Q: What chemical problem does this site pose?

A: The target, an HTH gntR-type domain-containing protein from Anaerolineae, presents a helical face where leucine, valine, alanine and tyrosine mingle with polar and charged groups. A minibinder has to cover the greasy parts while giving buried polar groups partners in place of water. All structures and binding outcomes here are computed, not measured.

Q: The target sequence is: MISRTTLAESVASALRHAILDGAYLCGERLVELSIAQEMNVSQNTARDALRLLEQDGLVVKRARLGTYVRDYSPDEVIEIYALWAAVEDLALGWAAERITSDQIVDLNQLLHEFRDHARVDTRFQLHAVLAGAAGRTRTGELLNQLYNQVRLLENLRPPRSSTQKNEQLAVYTALVYAISARNADRAREVLYTHLIAEGETLAAFVEAGDTARA

The 65-residue starting binder is: MIKDLIEKLDAFFEKILKFVQEISKNDDESPEDEEILDKLYDEFFDLFDEFNKLKKDDDDFDDED

Backbone model:
């Protein structure tokens, strides 16, 4: 009983990471047999893992059609990014006061990695260090839930141009510098503006894609 | 001192921000612009890495002069 549940939880965790890393796209159908083969588990275990992901809000089960990675409307994109911006803004005040020297070293290393590769994963590791530095359990829990939703949405975003990458690096450099200098006001301003714009840009892209398919 | 380094970092990062804004307005990706920006970031990160080392030493051990 417990070991069977633990295996399904392990598969669900692996699938969650795969979904958030973009191996499965928003709206994509998840086939139990394919998952079972990929994860080297039984179909029953794969089915149980998908049920756990449905409880997490990452997939939706459509009767007789199967299980799908959740999809979002342009309005939902705007709302999710606005909520993310608001909660990050709150957390940065505490992070600027509480961040340790070791956490600043971690941020600096991640910023160098982000400059070199501009990976989405590195971007969210930066946010995770800041959330940890804020040291507020309820805020951290809410941010983790938002990170799942936003990471899934970022898979919809087209590859950034060199100009867009330069703008993004400038934002995260300013953010890490401001936090390292304990300048909460500067950190808040830079990040809030950026996240709102990120949501608006993505929502516009999603809306244009919906129009083209119609 | 750390305060002098902060002033240098602020001034230099303003140069980066202005340059990023200028190349964004041109809407034209230039290898020359990219090379200039990369050099600016190299200089910023040299200063920023020094800032973080001095800040850690100052926080951990209050032994100046």
């Amino acid at each position: 009983m417990i070991s069977r549940t633990t295996l399904a939880e392990s598969v669900a965790s692996a699938l969650r990471h795969a979904i958030l890393d973009g191996a499965y796209l928003c709206g994509e159908r998840l086939v139990e047999l394919s998952i079972a083969q990929e994860m080297n588990v039984s179909q029953n275990t794969a089915r149980d893992a998908l049920r756990l992901l449905e409880q997490d809000g990452l997939v939706v089960k459509r009767a007789r059609l199967g299980t799908y990675v959740r999809d979002y409307s342009p309005d939902e994109v705007i709302e999710i990014y606005a909520l993310w911006a608001a909660v990050e803004d709150l957390a940065l005040g505490w992070a600027a006061e509480r961040i340790t020297s070791d956490q600043i070293v971690d941020l600096n290393q991640l910023l160098h990695e982000f400059r070199d590769h501009a990976r989405v994963d590195t971007r969210f590791q930066l946010h995770a260090v800041l959330a940890g530095a804020a040291g507020r359990t309820r805020t951290g829990e809410l941010l983790n839930q938002l990170y799942n939703q936003v990471r899934l949405l970022e898979n919809l975003r087209p590859p950034r141009s060199s100009t867009q990458k330069n703008e993004q690096l400038a934002v995260y450099t300013a953010l890490v510098y401001a936090i390292s200098a304990r300048n909460a006001d500067r950190a808040r301003e830079v990040l809030y503006t950026h996240l709102i714009a990120e949501g608006e840009t993505l929502a516009a892209f999603v809306e244009a894609g919906d129009t083209a398919r119609a | 001192m750390i305060k002098d380094l902060i002033e240098k970092l602020d001034a230099f990062f303003e140069k980066i921000l202005k340059f990023v804004q200028e190349i964004s307005k041109n809407d034209d990706e230039s290898p020359e612009d990219e090379e200039i920006l990369d050099k600016l970031y190299d200089e910023f990160f040299d200063l920023f890495d020094e800032f973080n080392k001095l800040k850690k030493d100052d926080d951990d051990f209050d032994d100046e002069d």

How do they meet?

A: Two binder helices lie against the target, with Phe13, Tyr41, Phe44, Phe45 and Phe48 at the centre. Throughout, residues numbered 100 or above are the target's and lower numbers are the binder's. Each round is compared with the baseline, the best design so far.

Q: What does Phe13Thr/Glu29Arg/Phe45Asn do in the first round?

A: It comes out far behind in the prediction, with no reliable placement on the target. Phe13 originally covers Ala170, Thr173 and Ala174, Phe45 covers Leu111, His112 and Arg115, and loop residue Glu29 hydrogen-bonds to Ser162's backbone. Trading two rings for small polar groups plausibly removes too much buried surface.

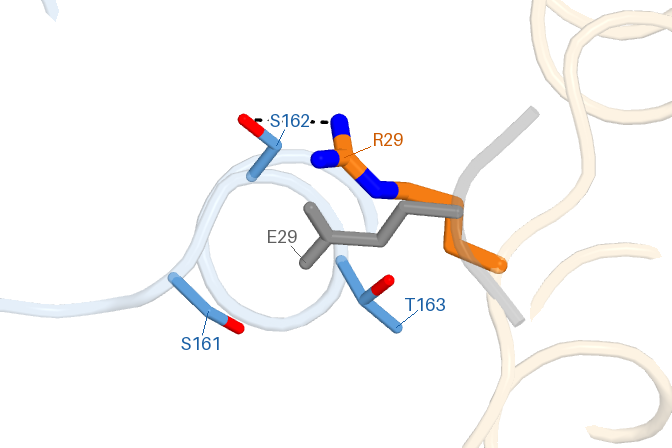
Glu29Arg near Ser161, Ser162 and Thr163, with the old side chain gray, the new one orange and target residues blue. Only one of the repeated predictions is pictured each time, with dashes for its possible hydrogen bonds; the text counts only contacts that most of the models share.

Q: And Asp10Trp/Phe13Ser/Phe45Thr?

A: This is predicted to impair binding severely, leaving the arrangement uncertain. The same two rings go, and tryptophan replaces the aspartate that hydrogen-bonds to Tyr177. Its added bulk evidently does not compensate.

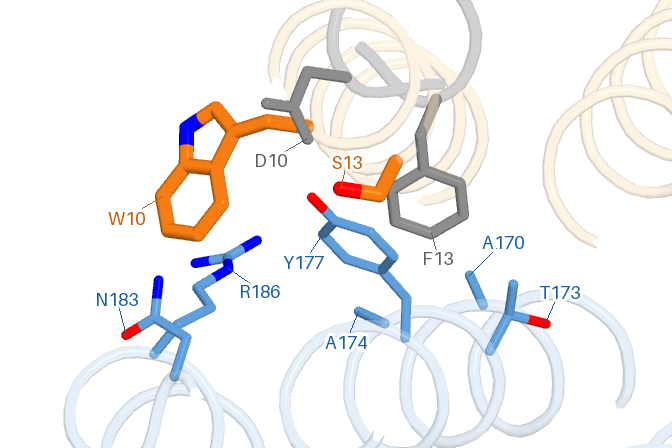
Asp10Trp and Phe13Ser beside Ala170, Thr173, Ala174 and Tyr177.

Q: What about Leu9Ala/Ile36Glu/Phe61Glu?

A: It underperforms badly in silico and finds no dependable binding position. Alanine shortens a side chain that rests on Tyr177. Ile36 and Phe61 have no lasting target contact, so glutamates there might instead disturb the binder's own fold.

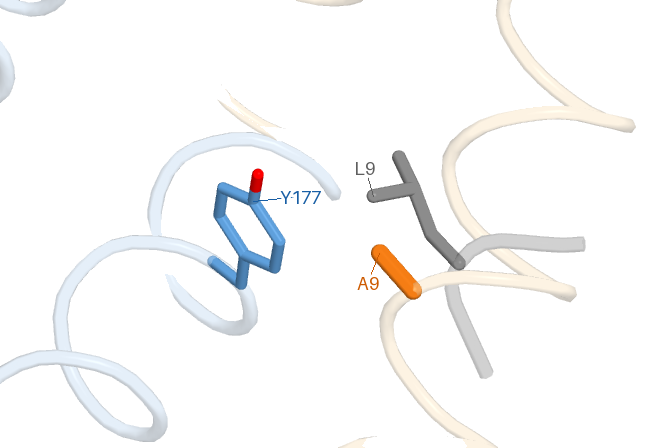
Leu9Ala next to Tyr177.

Q: How does Ile6Lys/Ser24Gly fare?

A: It comes out ahead in the prediction and becomes the baseline. In the first helix, Ile6 only grazes Tyr177, whereas Lys6 hydrogen-bonds to it through the binder's backbone. Gly24 gives up serine's hydrogen bond to Glu167 and just brushes Thr163, while Glu29 loses its bond to Ser162's backbone. A small shift in seating may be responsible, but the contacts do not clearly explain the gain.

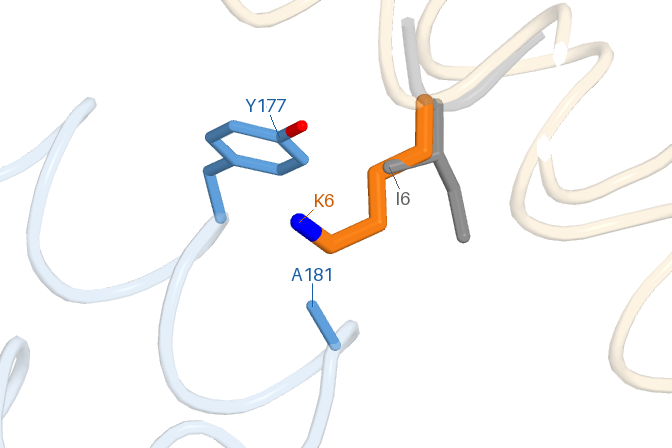
Ile6Lys near Tyr177 and Ala181.

Q: What follows from Phe48Tyr/Phe51Ala?

A: The pair is expected to reduce affinity sharply, and no trustworthy complex emerges. In the baseline's second helix, Phe48 lies against Val176, Tyr177 and Ser180, and Phe51 against Ser180 and Ala181. The extra hydroxyl may crowd the first site, or alanine may leave the second uncovered.

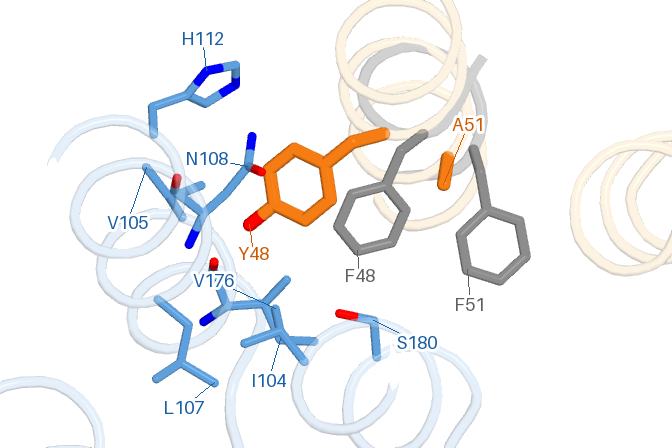
Phe48Tyr and Phe51Ala, with the variant laid onto the earlier design's pose, near Ile104, Asn108, Val176 and Ser180.

Q: And Leu9Ile/Leu37Gln?

A: These are predicted to destabilize the complex greatly, leaving its geometry unresolved. Leu9 meets Tyr177 and Leu37 meets Asn166. Isoleucine branches closer to the backbone and glutamine is polar, so either could upset a close fit.

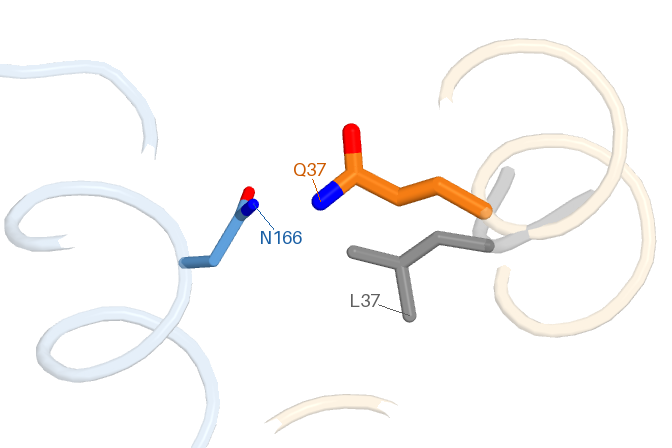
Leu37Gln by Asn166, with the variant laid onto the earlier design's pose.

Q: What happens with Glu29Pro/Glu34Gln/Asp59Glu?

A: The trio outperforms the baseline in silico and is carried forward. Pro29 stays against Ser162 without glutamate's hydrogen bond, possibly stiffening the loop, and neighbouring Asp28 now touches Ser162 too. Gln34 preserves the bond to Asn166. The longer Glu59 turns glancing contacts into a hydrogen bond to Ser101 and a salt bridge with Arg182, although Asp38 loses its salt bridge with Arg115. No single replacement can be credited.

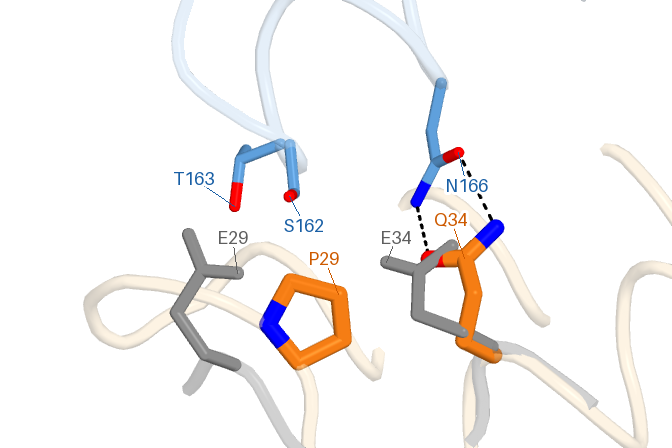
Glu29Pro and Glu34Gln near Ser162, Thr163 and Asn166, with the old binder laid onto the new pose.

Q: What about Ile23Met/Asp38Lys/Lys56Arg?

A: It comes out behind in the prediction. Met23, like isoleucine, hardly reaches Asn166. Arg56 keeps the Ser101 contact and Asp102 salt bridge and adds Val105, but Asp28 leaves Ser162. Lys38 retains the binder's backbone bond to Arg115, yet brings positive charge near that arginine, a possible cost.

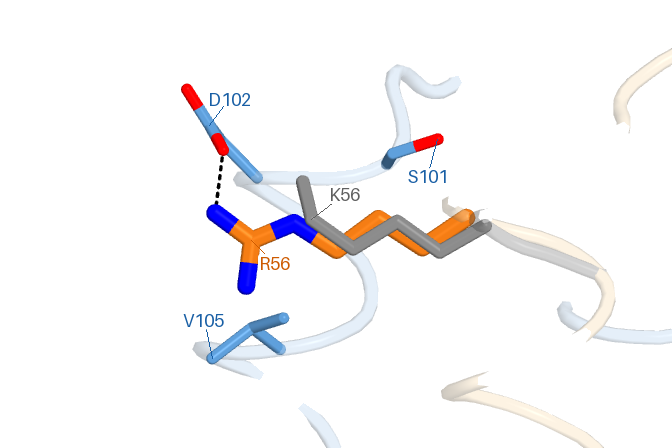
Lys56Arg beside Ser101, Asp102 and Val105.

Q: How does Leu37Ala/Asp49Glu/Lys55Phe do?

A: It is predicted to impair binding heavily. Phe55 leans on Arg182, removing a clash of like charges, but Ala37 falls away from Asn166 and Glu49 loses aspartate's hydrogen bonds to Asn108 and His112. Val20 also parts from Glu167, and Tyr41 loses its bond to Ala170's backbone, suggesting wider loosening.

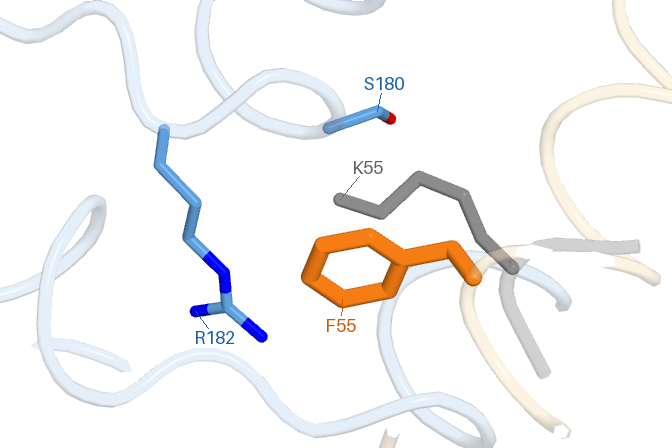
Lys55Phe near Ser180 and Arg182.

Q: And Phe13Met/Phe51Tyr/Asn52Val?

A: This set is expected to enhance affinity and becomes the baseline. Flexible Met13 keeps Thr173 and Ala174 and reaches Tyr177, while Leu17 and Val20 take over Ala170. Tyr51 preserves the ring contacts with Ser180 and Ala181. Where Asn52 only skims the surface, Val52 nestles against Ile104, Val105 and Asn108. Glu59 also gains a bond to Ser101's backbone. Fuller nonpolar coverage is a reasonable explanation for the combined gain.

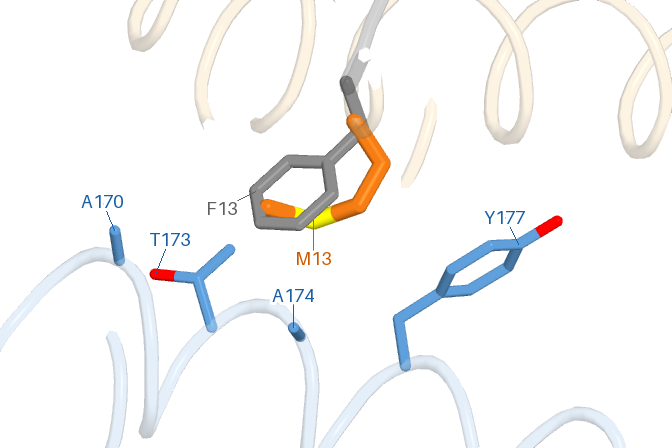
Phe13Met among Ala170, Thr173, Ala174 and Tyr177.

Q: What does Asp28Lys/Lys55Met do?

A: It finishes about level in the prediction, so the baseline stays. Position 28 is peripheral with either charge. Met55 exchanges the repulsion from Arg182 for contact with Ile104, so that repulsion may cost little.

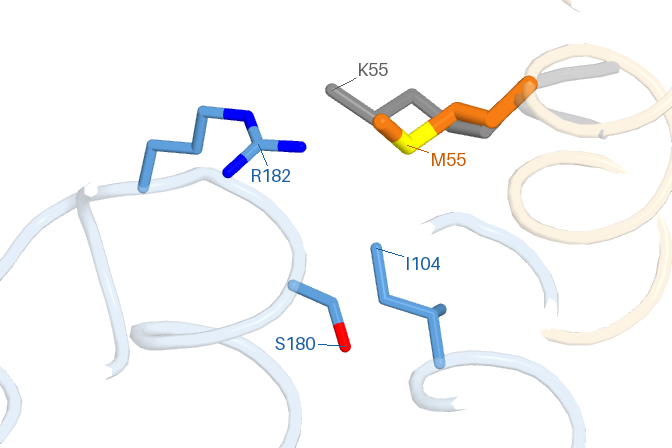
Lys55Met near Ile104, Ser180 and Arg182.

Q: And Pro29Ala/Phe48His/Glu59Asp?

A: Predicted affinity is essentially unchanged, and the set is not kept. Ala29 loosens the Ser162 contact, and Asp59 keeps one of two hydrogen bonds to Ser101. His48 loses Val176 but stays against Tyr177 and hydrogen-bonds to Asn108 and Ser180. These new bonds may repay the lost nonpolar contact.

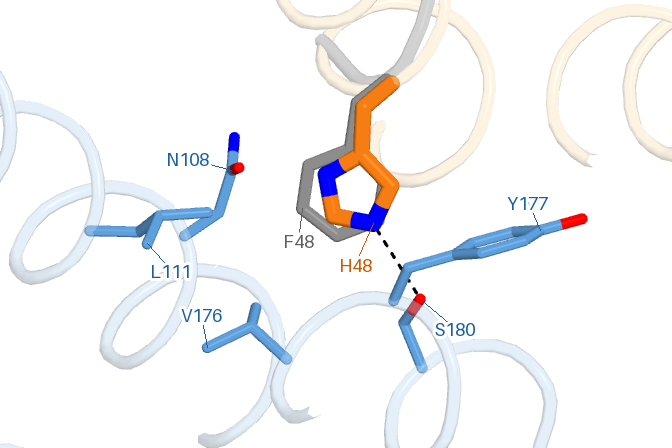
Phe48His among Asn108, Val176, Tyr177 and Ser180.

Q: What comes of Asp27Asn/Gln34Asn?

A: It matches the baseline in silico without displacing it. Position 27 bonds to Thr163 through its own backbone, which asparagine preserves. The shorter Asn34 loses the hydrogen bond to Asn166, and Val20 slips off Glu167, apparently at little cost.

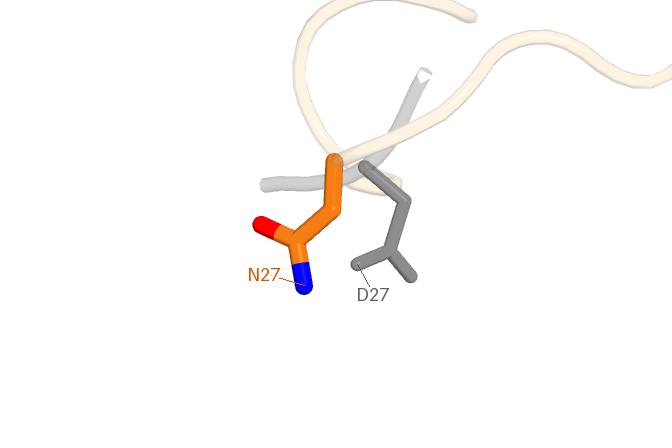
Asp27Asn, with no target residue close enough to be drawn.

Q: What about Leu17Glu/Asp33Leu/Glu59Asp?

A: Binding is predicted to stay much the same, and so the baseline stands. Glu17 trades leucine's Ala170 contact for a salt bridge with Arg186, while position 33 remains off the interface. Asp59 again drops the bond to Ser101's backbone, and Asp28 gains one to Ser162's. Gains and losses may cancel.

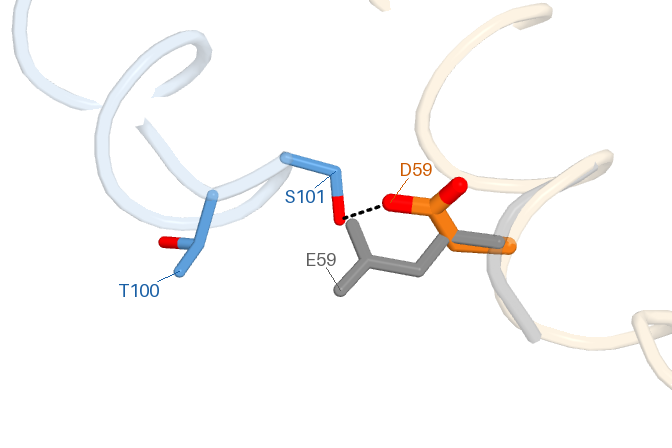
Glu59Asp beside Thr100 and Ser101.

Q: And Leu17Ser/Leu37Val/Tyr41Leu?

A: The modelled complex is about as stable as before, and the baseline holds. Ser17 leaves Ala170, and Val37 scarcely reaches Asn166. Leu41 keeps Leu169 but loses tyrosine's contacts with Arg115 and Thr173 and its bond to Ala170's backbone. The contacts do not explain why these losses are tolerated.

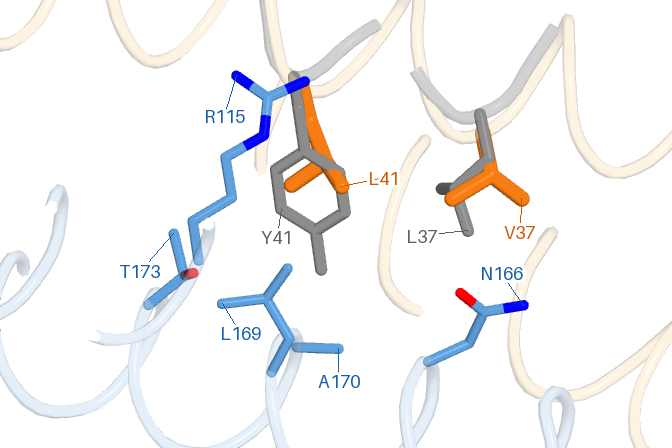
Tyr41Leu and Leu37Val near Arg115, Asn166, Leu169, Ala170 and Thr173.

Q: How does Asp10Met/Asp27Tyr/Val52His fare?

A: It underperforms by a wide margin in silico. Tyr27 keeps its backbone bond to Thr163, but Met10 cannot reproduce aspartate's hydrogen bond to Tyr177, and bulkier His52 retains only Ile104 of valine's three partners. Met13 also loses Tyr177, Tyr51 loses Ser180 and Lys56 loses contact with Ser101, suggesting the binder sits less snugly.

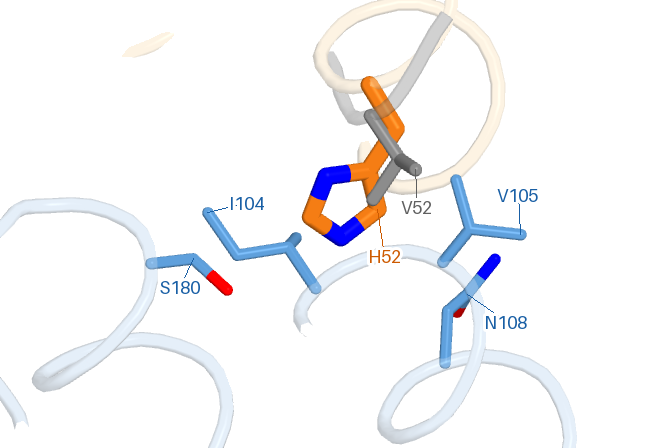
Val52His near Ile104, Val105, Asn108 and Ser180.

Q: Which design is best overall?

A: The one combining Ile6Lys/Ser24Gly, Glu29Pro/Glu34Gln/Asp59Glu and Phe13Met/Phe51Tyr/Asn52Val. It comes out far ahead of the start in the prediction, with a confidently modelled interface.

Its sequence is: MIKDLKEKLDAFMEKILKFVQEIGKNDDPSPEDQEILDKLYDEFFDLFDEYVKLKKDDEDFDDED

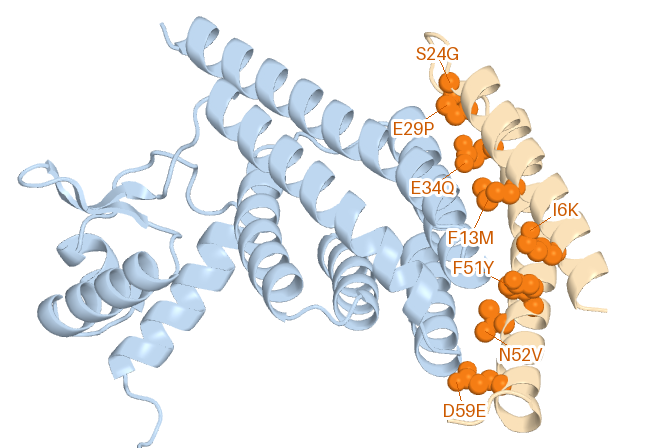
The final complex, with the target pale blue, the binder pale orange and side chains that differ from the start as orange spheres.

Q: What does this target want from a binder?

A: Replacements always come in groups, so lessons about single positions are inferences. The predictions favor nonpolar cover around the target's Thr173 and Tyr177 from the binder's Leu9, Met13 and Phe44, with Phe45 over Leu111 and His112. They favor phenylalanine or histidine at 48, an aromatic ring at 51, and compact valine at 52 against Ile104 and Val105.

Around this core, the best design pairs Asp10 with Tyr177, Asp42 with Arg115, Asp49 with Asn108 and His112, Lys56 with Asp102, and an acid at 59 with Ser101. Position 37 appears to suit leucine or valine, while 17, 28 and 41 look more forgiving.

The predictions discourage small polar residues at 13 and 45 together, and combinations that alter Leu9, strip the ring from 51, or replace Asp10 or Asp49.